# Redesigning a helical minibinder against a four-helix bundle

The target is a four helix bundle protein from a Gemmatimonadota bacterium, possibly one domain of a longer chain. The binder is a 70-residue minibinder. Every structure and every binding effect described here was computed by a model; none was measured in an experiment.

Target sequence: MPSYERFAAWKRSYELVLALYDATDEFPKNELYGLTSQTRRAGFSVVANIAEGSAKRGGREFARYLDIALGSLTEIEVALRLARDRGYVTNERWAELERLRNHAGVLTWRLYRAIRDGRRDQ

Starting design: MDDDSFKEEQKKLIKHLKRSLEDWEAEIDVLEEKLKSGGISDEEREAAERDIERLKKVIPRIKRFIKKMQ

Co-folded model of the target and the binder:
């Protein structure tokens, strides 16, 4: 498994979650236990599953963690769409956040495929 | 090799997660008070119970993550 791919997915997940904290800091206070909480939890899930999955010895386990991270990335996509539709972020800010999410998602998916297909250590 | 700028991103995330721990613990308290109320529907009760369960599972995980990164 290429160490660049692990590092790239990991780094982009950190950049994404930090951007999500910046964005959700601007959400209305009445979302603190709603959309803000949900978005921040999903962001943590991406980072945590990539990091913890990469520490597993077997590719099968790593793939399971990466699959969870991909699901959390989809949860973030939905949350960002809601934030745009509710006017919490501008269309321009939404597009920037979605670009970061998609970049992390592409790298995480490529890593998932590499592990699942067995082209690396198993 | 790790990037030094990446270490700064890790420190920022740890600070945010510590704040979120306080917020998520307070969220559980709010949800538990809702469950004591007689004025919520069965659907609202079930949603609150699910949210509490999800939060109680994530909080220990976040604490372990913060500990490993410090």

## The starting design

The binder was modelled as two helices joined by a short loop, both lying against helices of the target. Helix 1 carried most of the interface. Its F6, Q10 and L13 sat near the target's Y14, H16 and S20 near Y21, and L17 against F44. Farther along, W24 met R40 and R41, while E27 and V30 met Y33. Helix 2 added L55, V58, I62 and F65, grouped around the target's R41, F44 and V47. The site therefore mixed aromatic and aliphatic surface with charged residues. Each mutant below was compared with the working design, meaning the best one so far.

## L55->E and F65->D

This mutant placed two acids on helix 2 of the binder. It was expected to be a far weaker binder, and the starting design remained the working design. L55 had packed on the target's R41, and F65 on F44 and V47. The model found no reliable placement for the mutant, so its new contacts cannot be read. A likely reason is that a charged D65 suits the greasy F44 and V47 poorly. E55 might have been thought to suit R41, but the pair was not separated.

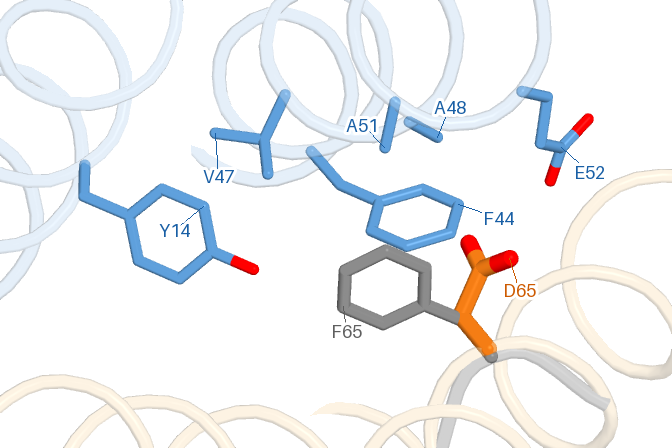
Binder change F65->D (old side chain gray, new one orange) laid onto the earlier pose, with target residues Y14, F44, V47, A48, A51 and E52 in blue. In every panel, a dashed line is a polar contact in that particular model; some don't hold up in repeat predictions, and the text doesn't count them.

## E9->L and R61->A

The next mutant changed one residue on each binder helix. It was predicted to stabilize the complex, and it became the working design. E9 had sat near the target's E15, a like charge, while touching L18; L9 packed on Y14 and L18. On helix 2, A61 kept contact with F44 but gave up R61's hydrogen bond to N49 and salt bridge with E52. L55 also lost its contact with R41. Relief of the repulsion near E15 probably helped, though the two changes were not tested apart.

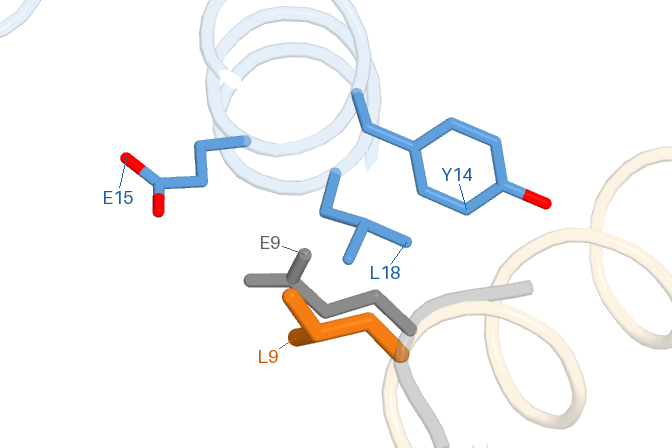
Binder change E9->L beside target residues Y14, E15 and L18.

## Q10->I and M69->Y

Here helix 1 received an aliphatic residue and the end of helix 2 an aromatic one. Predicted binding was essentially unchanged, and the working design stayed as it was. Q10 had made a hydrogen bond to the target's E5 and packed on Y14; I10 kept only the packing. M69 had packed on W10 and Y14, whereas Y69 merely grazed W10 and A51. The contacts lost here seem to have mattered little to the prediction.

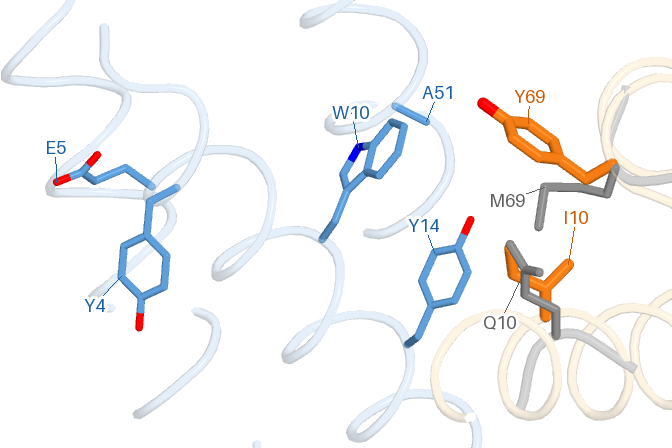
Binder changes Q10->I and M69->Y, with target residues Y4, E5, W10, Y14 and A51.

## V30->A and V58->I

This mutant trimmed a side chain on helix 1 and enlarged one on helix 2. It ranked lower than the working design, which was retained. A30 still touched the target's Y33, and I58 still packed on R41 and F44. The binder's M1 even gained a hydrogen bond from its backbone to K11. The listed contacts do not explain the loss; the smaller surface A30 offers Y33 is one possibility.

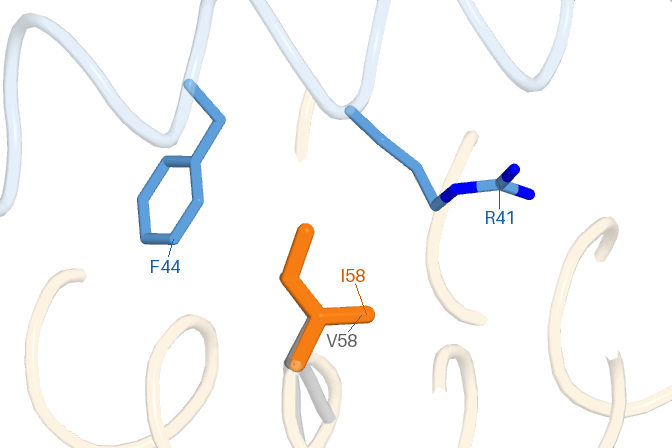
Binder change V58->I against target residues R41 and F44.

## F6->M and Q10->K

Two neighbouring positions near the start of helix 1 were changed together. The mutant was predicted to bind about as well as the working design, which was kept. F6 had packed on the target's E5, W10, K11 and Y14, but M6 held no lasting contact. K10 formed a salt bridge with E5 while still packing on Y14, and the backbones of K10 and L9 each made a hydrogen bond to Y14. The new polar contacts may have offset the lost packing.

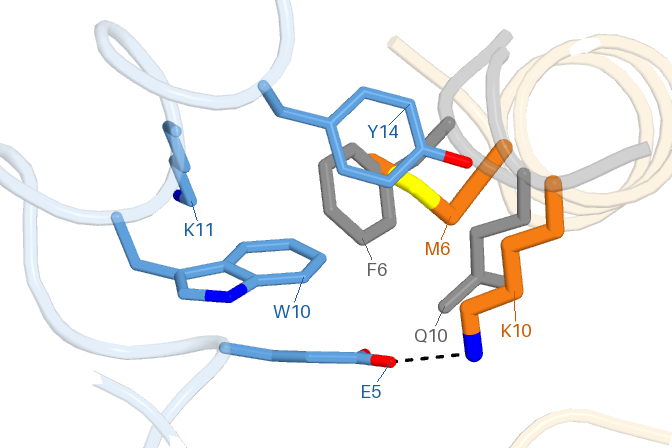
Binder changes F6->M and Q10->K near target residues E5, W10, K11 and Y14.

## R19->E and E27->R

These changes reversed the charge at two positions on helix 1. The mutant was expected to have greatly reduced affinity, and the working design stood. R19 had formed a salt bridge with the target's D25, despite lying near the like-charged R40. E27 had packed on Y33 and hydrogen-bonded to S37. No dependable pose emerged for the mutant. E19 would put a negative charge near D25, a plausible source of repulsion, but the share of each change is unknown.

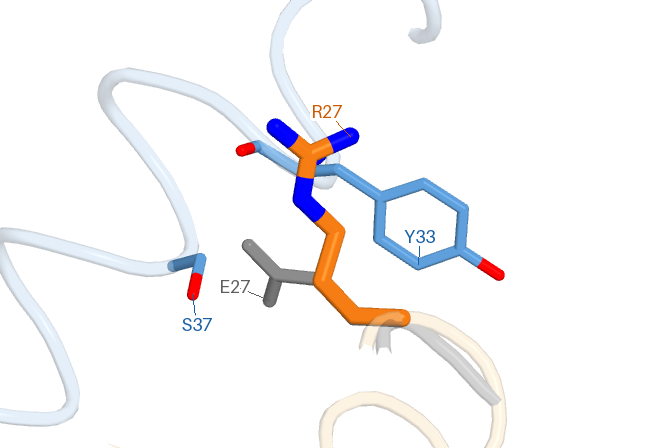
Binder change E27->R laid onto the earlier pose, with target residues Y33 and S37.

## D23->A and A61->L

One change removed a charge from helix 1; the other enlarged a small residue on helix 2. The complex was predicted to be strongly destabilized, leaving the working design in place. D23 had only brushed the target's L32, Y33 and R40, and A23 brushed Y33 alone. A61 had packed on F44, while L61 packed on A48 and E52 instead. F65 exchanged A48 for W10, and R54 gained a salt bridge with E75. L61 may have been too bulky beside F44, but the contacts do not account for so large a drop.

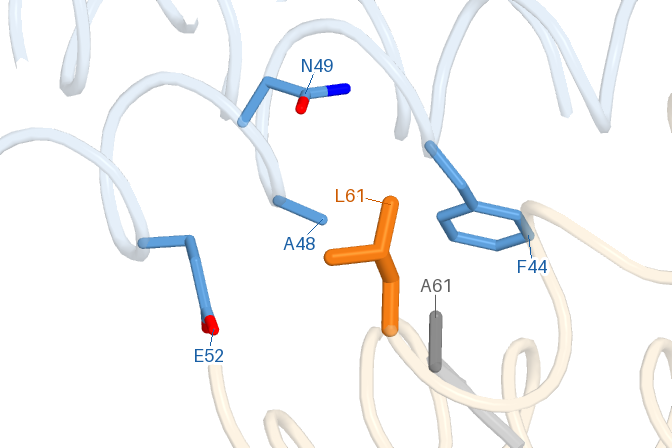
Binder change A61->L among target residues F44, A48, N49 and E52.

## F6->M and L13->E

F6->M appeared again, now joined by an acid in the middle of helix 1. This mutant ranked far lower, and the working design was unchanged. L13 had packed on the target's Y14, V17 and L18, a largely hydrophobic patch. The model reached no trustworthy pose with E13 and M6. Since F6->M had been tolerated alongside Q10->K, the charge at position 13 is the likelier cause, although L13->E was never tested alone.

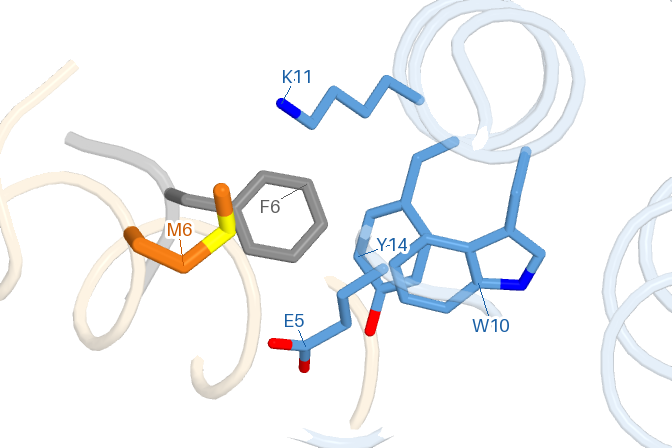
Binder change F6->M laid onto the earlier pose, with target residues E5, W10, K11 and Y14.

## W24->L and V30->M

Both changes fell on the later part of helix 1. The mutant was expected to be a much weaker binder, so the working design was not replaced. W24 had hydrogen-bonded to the target's S37 and packed on R40 and R41; V30 had packed on Y33. The placement of the mutant was too uncertain to show what replaced them. Leucine has neither tryptophan's aromatic ring nor its polar N–H, which may have cost contacts here.

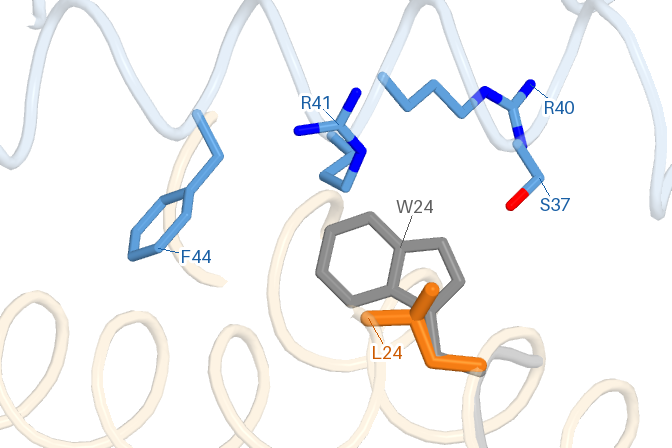
Binder change W24->L laid onto the earlier pose, with target residues S37, R40, R41 and F44.

## L9->W and S20->Y

This mutant put large aromatic side chains at two helix 1 positions. Predicted binding was severely reduced, and the working design carried on. L9 had packed on the target's Y14 and L18, and S20 had hydrogen-bonded to Y21. Neither contact could be followed, because the mutant had no convincing pose. Both new residues are much larger than the old ones, so crowding is a reasonable inference, but which one caused it is unresolved.

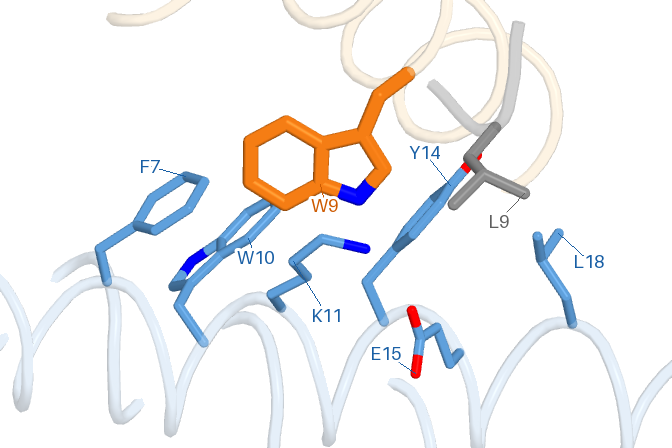
Binder change L9->W, with target residues F7, W10, K11, Y14, E15 and L18.

## H16->Y and L17->Y

Adjacent residues on helix 1 both became tyrosine. The mutant ranked level with the working design, which was kept. H16 had packed on the target's Y21; Y16 packed on L18 and Y21 and hydrogen-bonded to D22. Y17 kept L17's contact with F44 and added Y21. S20 also came to pack on Y21, while F65 exchanged V47 for A51. The contacts gained brought no predicted benefit, and nothing in the modelled interface shows why.

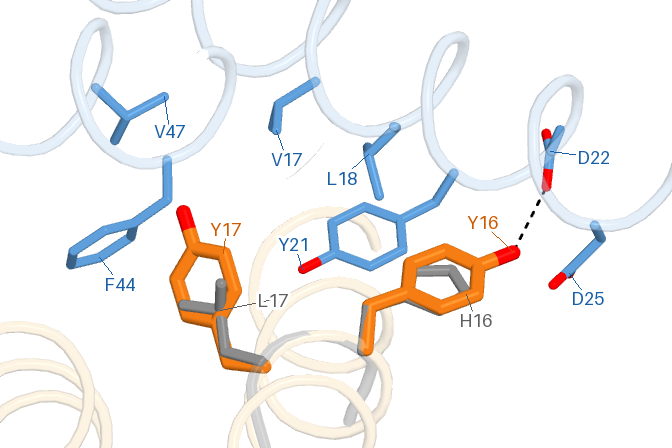
Binder changes H16->Y and L17->Y, with target residues V17, L18, Y21, D22, D25, F44 and V47.

## Q10->M and L17->A

One helix 1 residue became more hydrophobic and another much smaller. The mutant was expected to show reduced affinity, and the working design remained. M10 gave up Q10's hydrogen bond to the target's E5 but packed on both W10 and Y14. A17 still touched F44, and L13 now reached it too, yet V58 and A61 lost it. The small A17 probably filled the space near F44 less well than leucine.

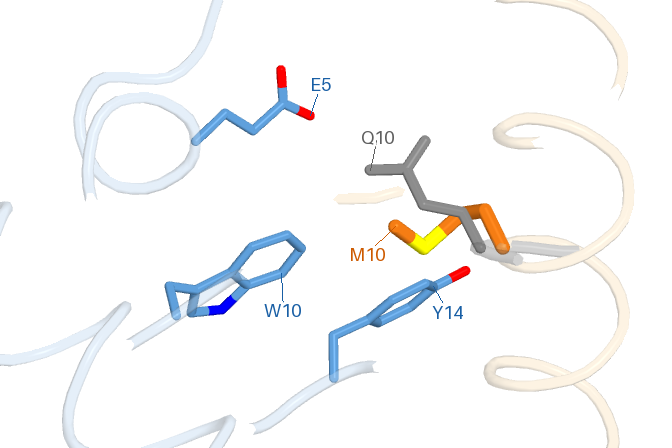
Binder change Q10->M near target residues E5, W10 and Y14.

## D3->E and F6->N

Near the binder's start, one acid replaced another and a polar residue replaced phenylalanine. Predicted binding was unchanged, and so was the working design. Position 3 had no lasting contact before or after. N6 lost all of F6's packing on the target's E5, W10, K11 and Y14. Q10 no longer packed on Y14, but the backbones of L9 and Q10 each gained a hydrogen bond to it, which may have compensated.

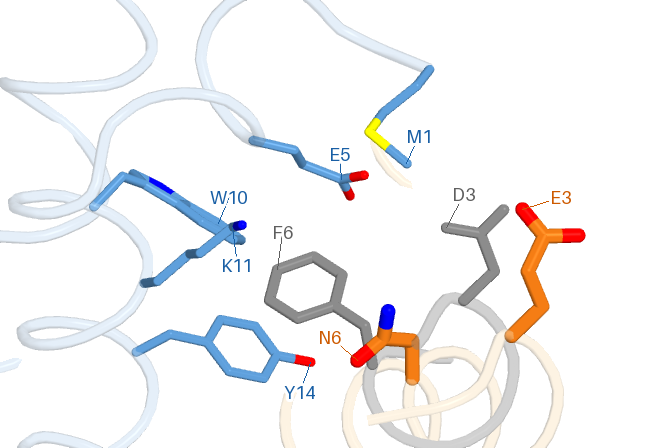
Binder changes D3->E and F6->N, with target residues M1, E5, W10, K11 and Y14.

## D3->P and F6->S

The same two positions now received proline and serine. Again the mutant was predicted to bind about equally well, and the working design was retained. P3 made no lasting contact, and S6 lost the packing F6 had made. As with N6, the backbones of L9 and Q10 hydrogen-bonded to the target's Y14 while Q10's packing there disappeared. The similar result suggests that F6's contacts contributed little to the prediction.

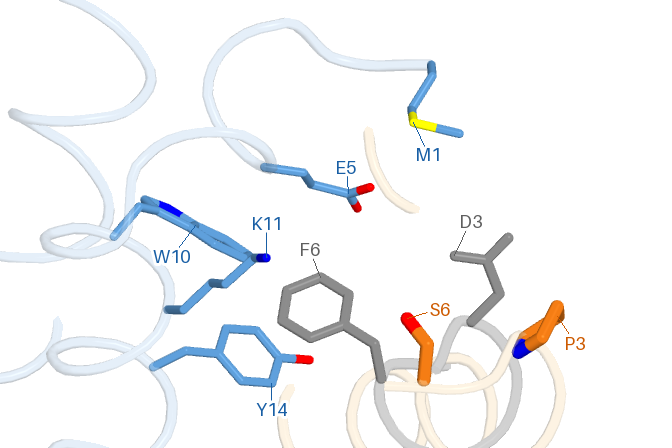
Binder changes D3->P and F6->S, with target residues M1, E5, W10, K11 and Y14.

## K12->R and W24->Y

Each change on helix 1 kept the broad character of the residue: basic for basic, aromatic for aromatic. The mutant was expected to enhance affinity and became the working design. R12 packed on the target's L18, as K12 had. Y24 packed on S37 and R41, without W24's hydrogen bond to S37 or its contact with R40. L55 packed on R41 once more. A smaller aromatic side chain may fit better here, but the pair leaves the credit undivided.

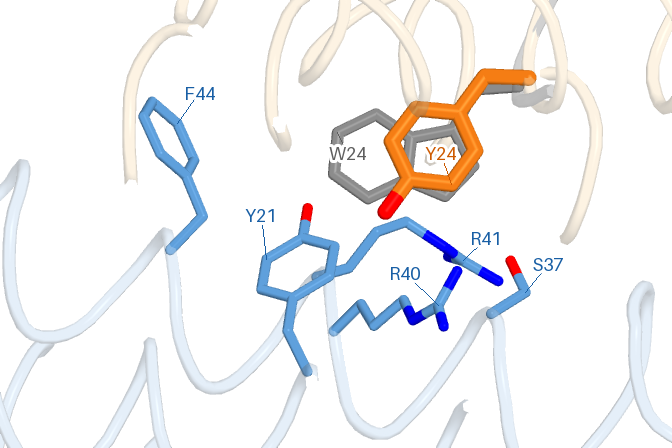
Binder change W24->Y, with target residues Y21, S37, R40, R41 and F44.

## L31->K and R54->N

This mutant exchanged a leucine for a lysine on helix 1 and an arginine for an asparagine on helix 2. It ranked higher and became the working design. L31 had made no lasting contact, whereas the side chain of K31 hydrogen-bonded to the backbone of the target's Y33. R54 had only grazed R41, a like charge; N54 hydrogen-bonded to it, and D51 gained a salt bridge with it. These new polar contacts plausibly helped, though their shares are unknown.

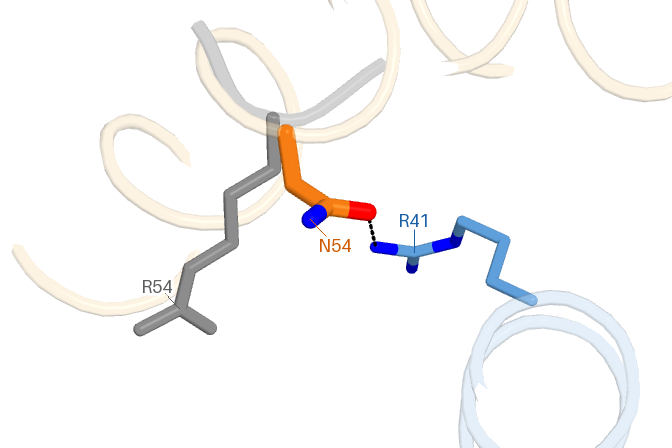
Binder change R54->N beside target residue R41.

## L9->M and Y24->M

Methionine replaced two helix 1 residues that had arrived in earlier mutants. The complex was predicted to be destabilized, and the working design stayed. M9 kept L9's contacts with the target's Y14 and L18 and added E15, which M1 also touched. M24, however, only skimmed R41, and N54 lost its hydrogen bond to that residue. The weaker contact around R41 is the likelier reason, as methionine lacks tyrosine's aromatic ring.

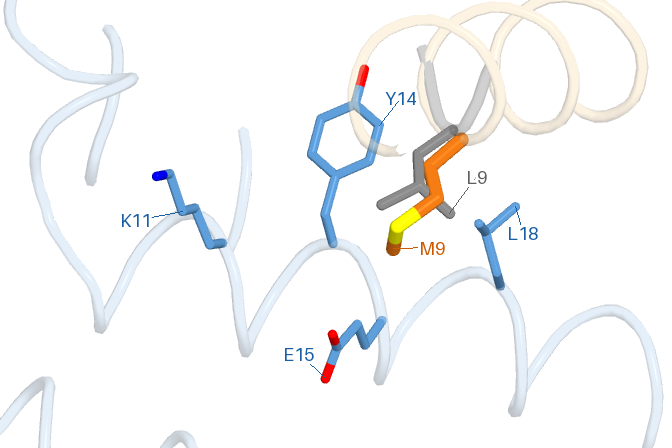
Binder change L9->M, with target residues K11, Y14, E15 and L18.

## The final design

The best design overall was the one that gained K31 and N54. It was predicted to be a far stronger binder than the starting design, from which it differed by E9->L, R61->A, K12->R, W24->Y, L31->K and R54->N.

Final design: MDDDSFKELQKRLIKHLKRSLEDYEAEIDVKEEKLKSGGISDEEREAAERDIENLKKVIPAIKRFIKKMQ

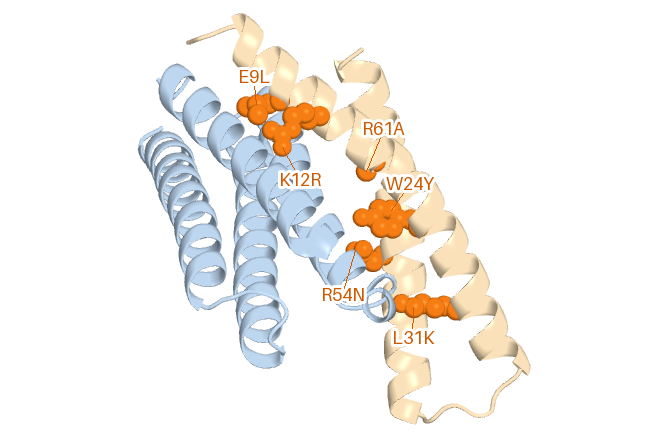
The whole final complex, target pale blue and binder pale orange, with the side chains that differ from the start as orange spheres.

## What this target wants from a binder

The predictions favor a hydrophobic stripe along helix 1. L9 and L13 met the target's Y14, with L18 or V17 beside it, and L17 met F44. Leucine served at all three, though tyrosine at 17 was tolerated alongside H16->Y. Acid at 13 and bulk at 9 are best avoided, with the caution that both were tested only in pairs. Positions 6 and 10 were more forgiving.

On helix 2, V58, A61, I62 and F65 surrounded F44. Here the predictions favor hydrophobic side chains, small at 61, and give reason to avoid acid at 65, though these changes too were tested only in pairs.

Around R41, they favor an aromatic residue at 24, with E27, D51 and N54 offering acidic or polar partners. Leucine and methionine at 24 both appeared in lower-ranked mutants. V30 and K31 served Y33, one by packing and the other by a hydrogen bond to its backbone. Charges need to match their surroundings: reversing R19 and E27 together was predicted to be very costly.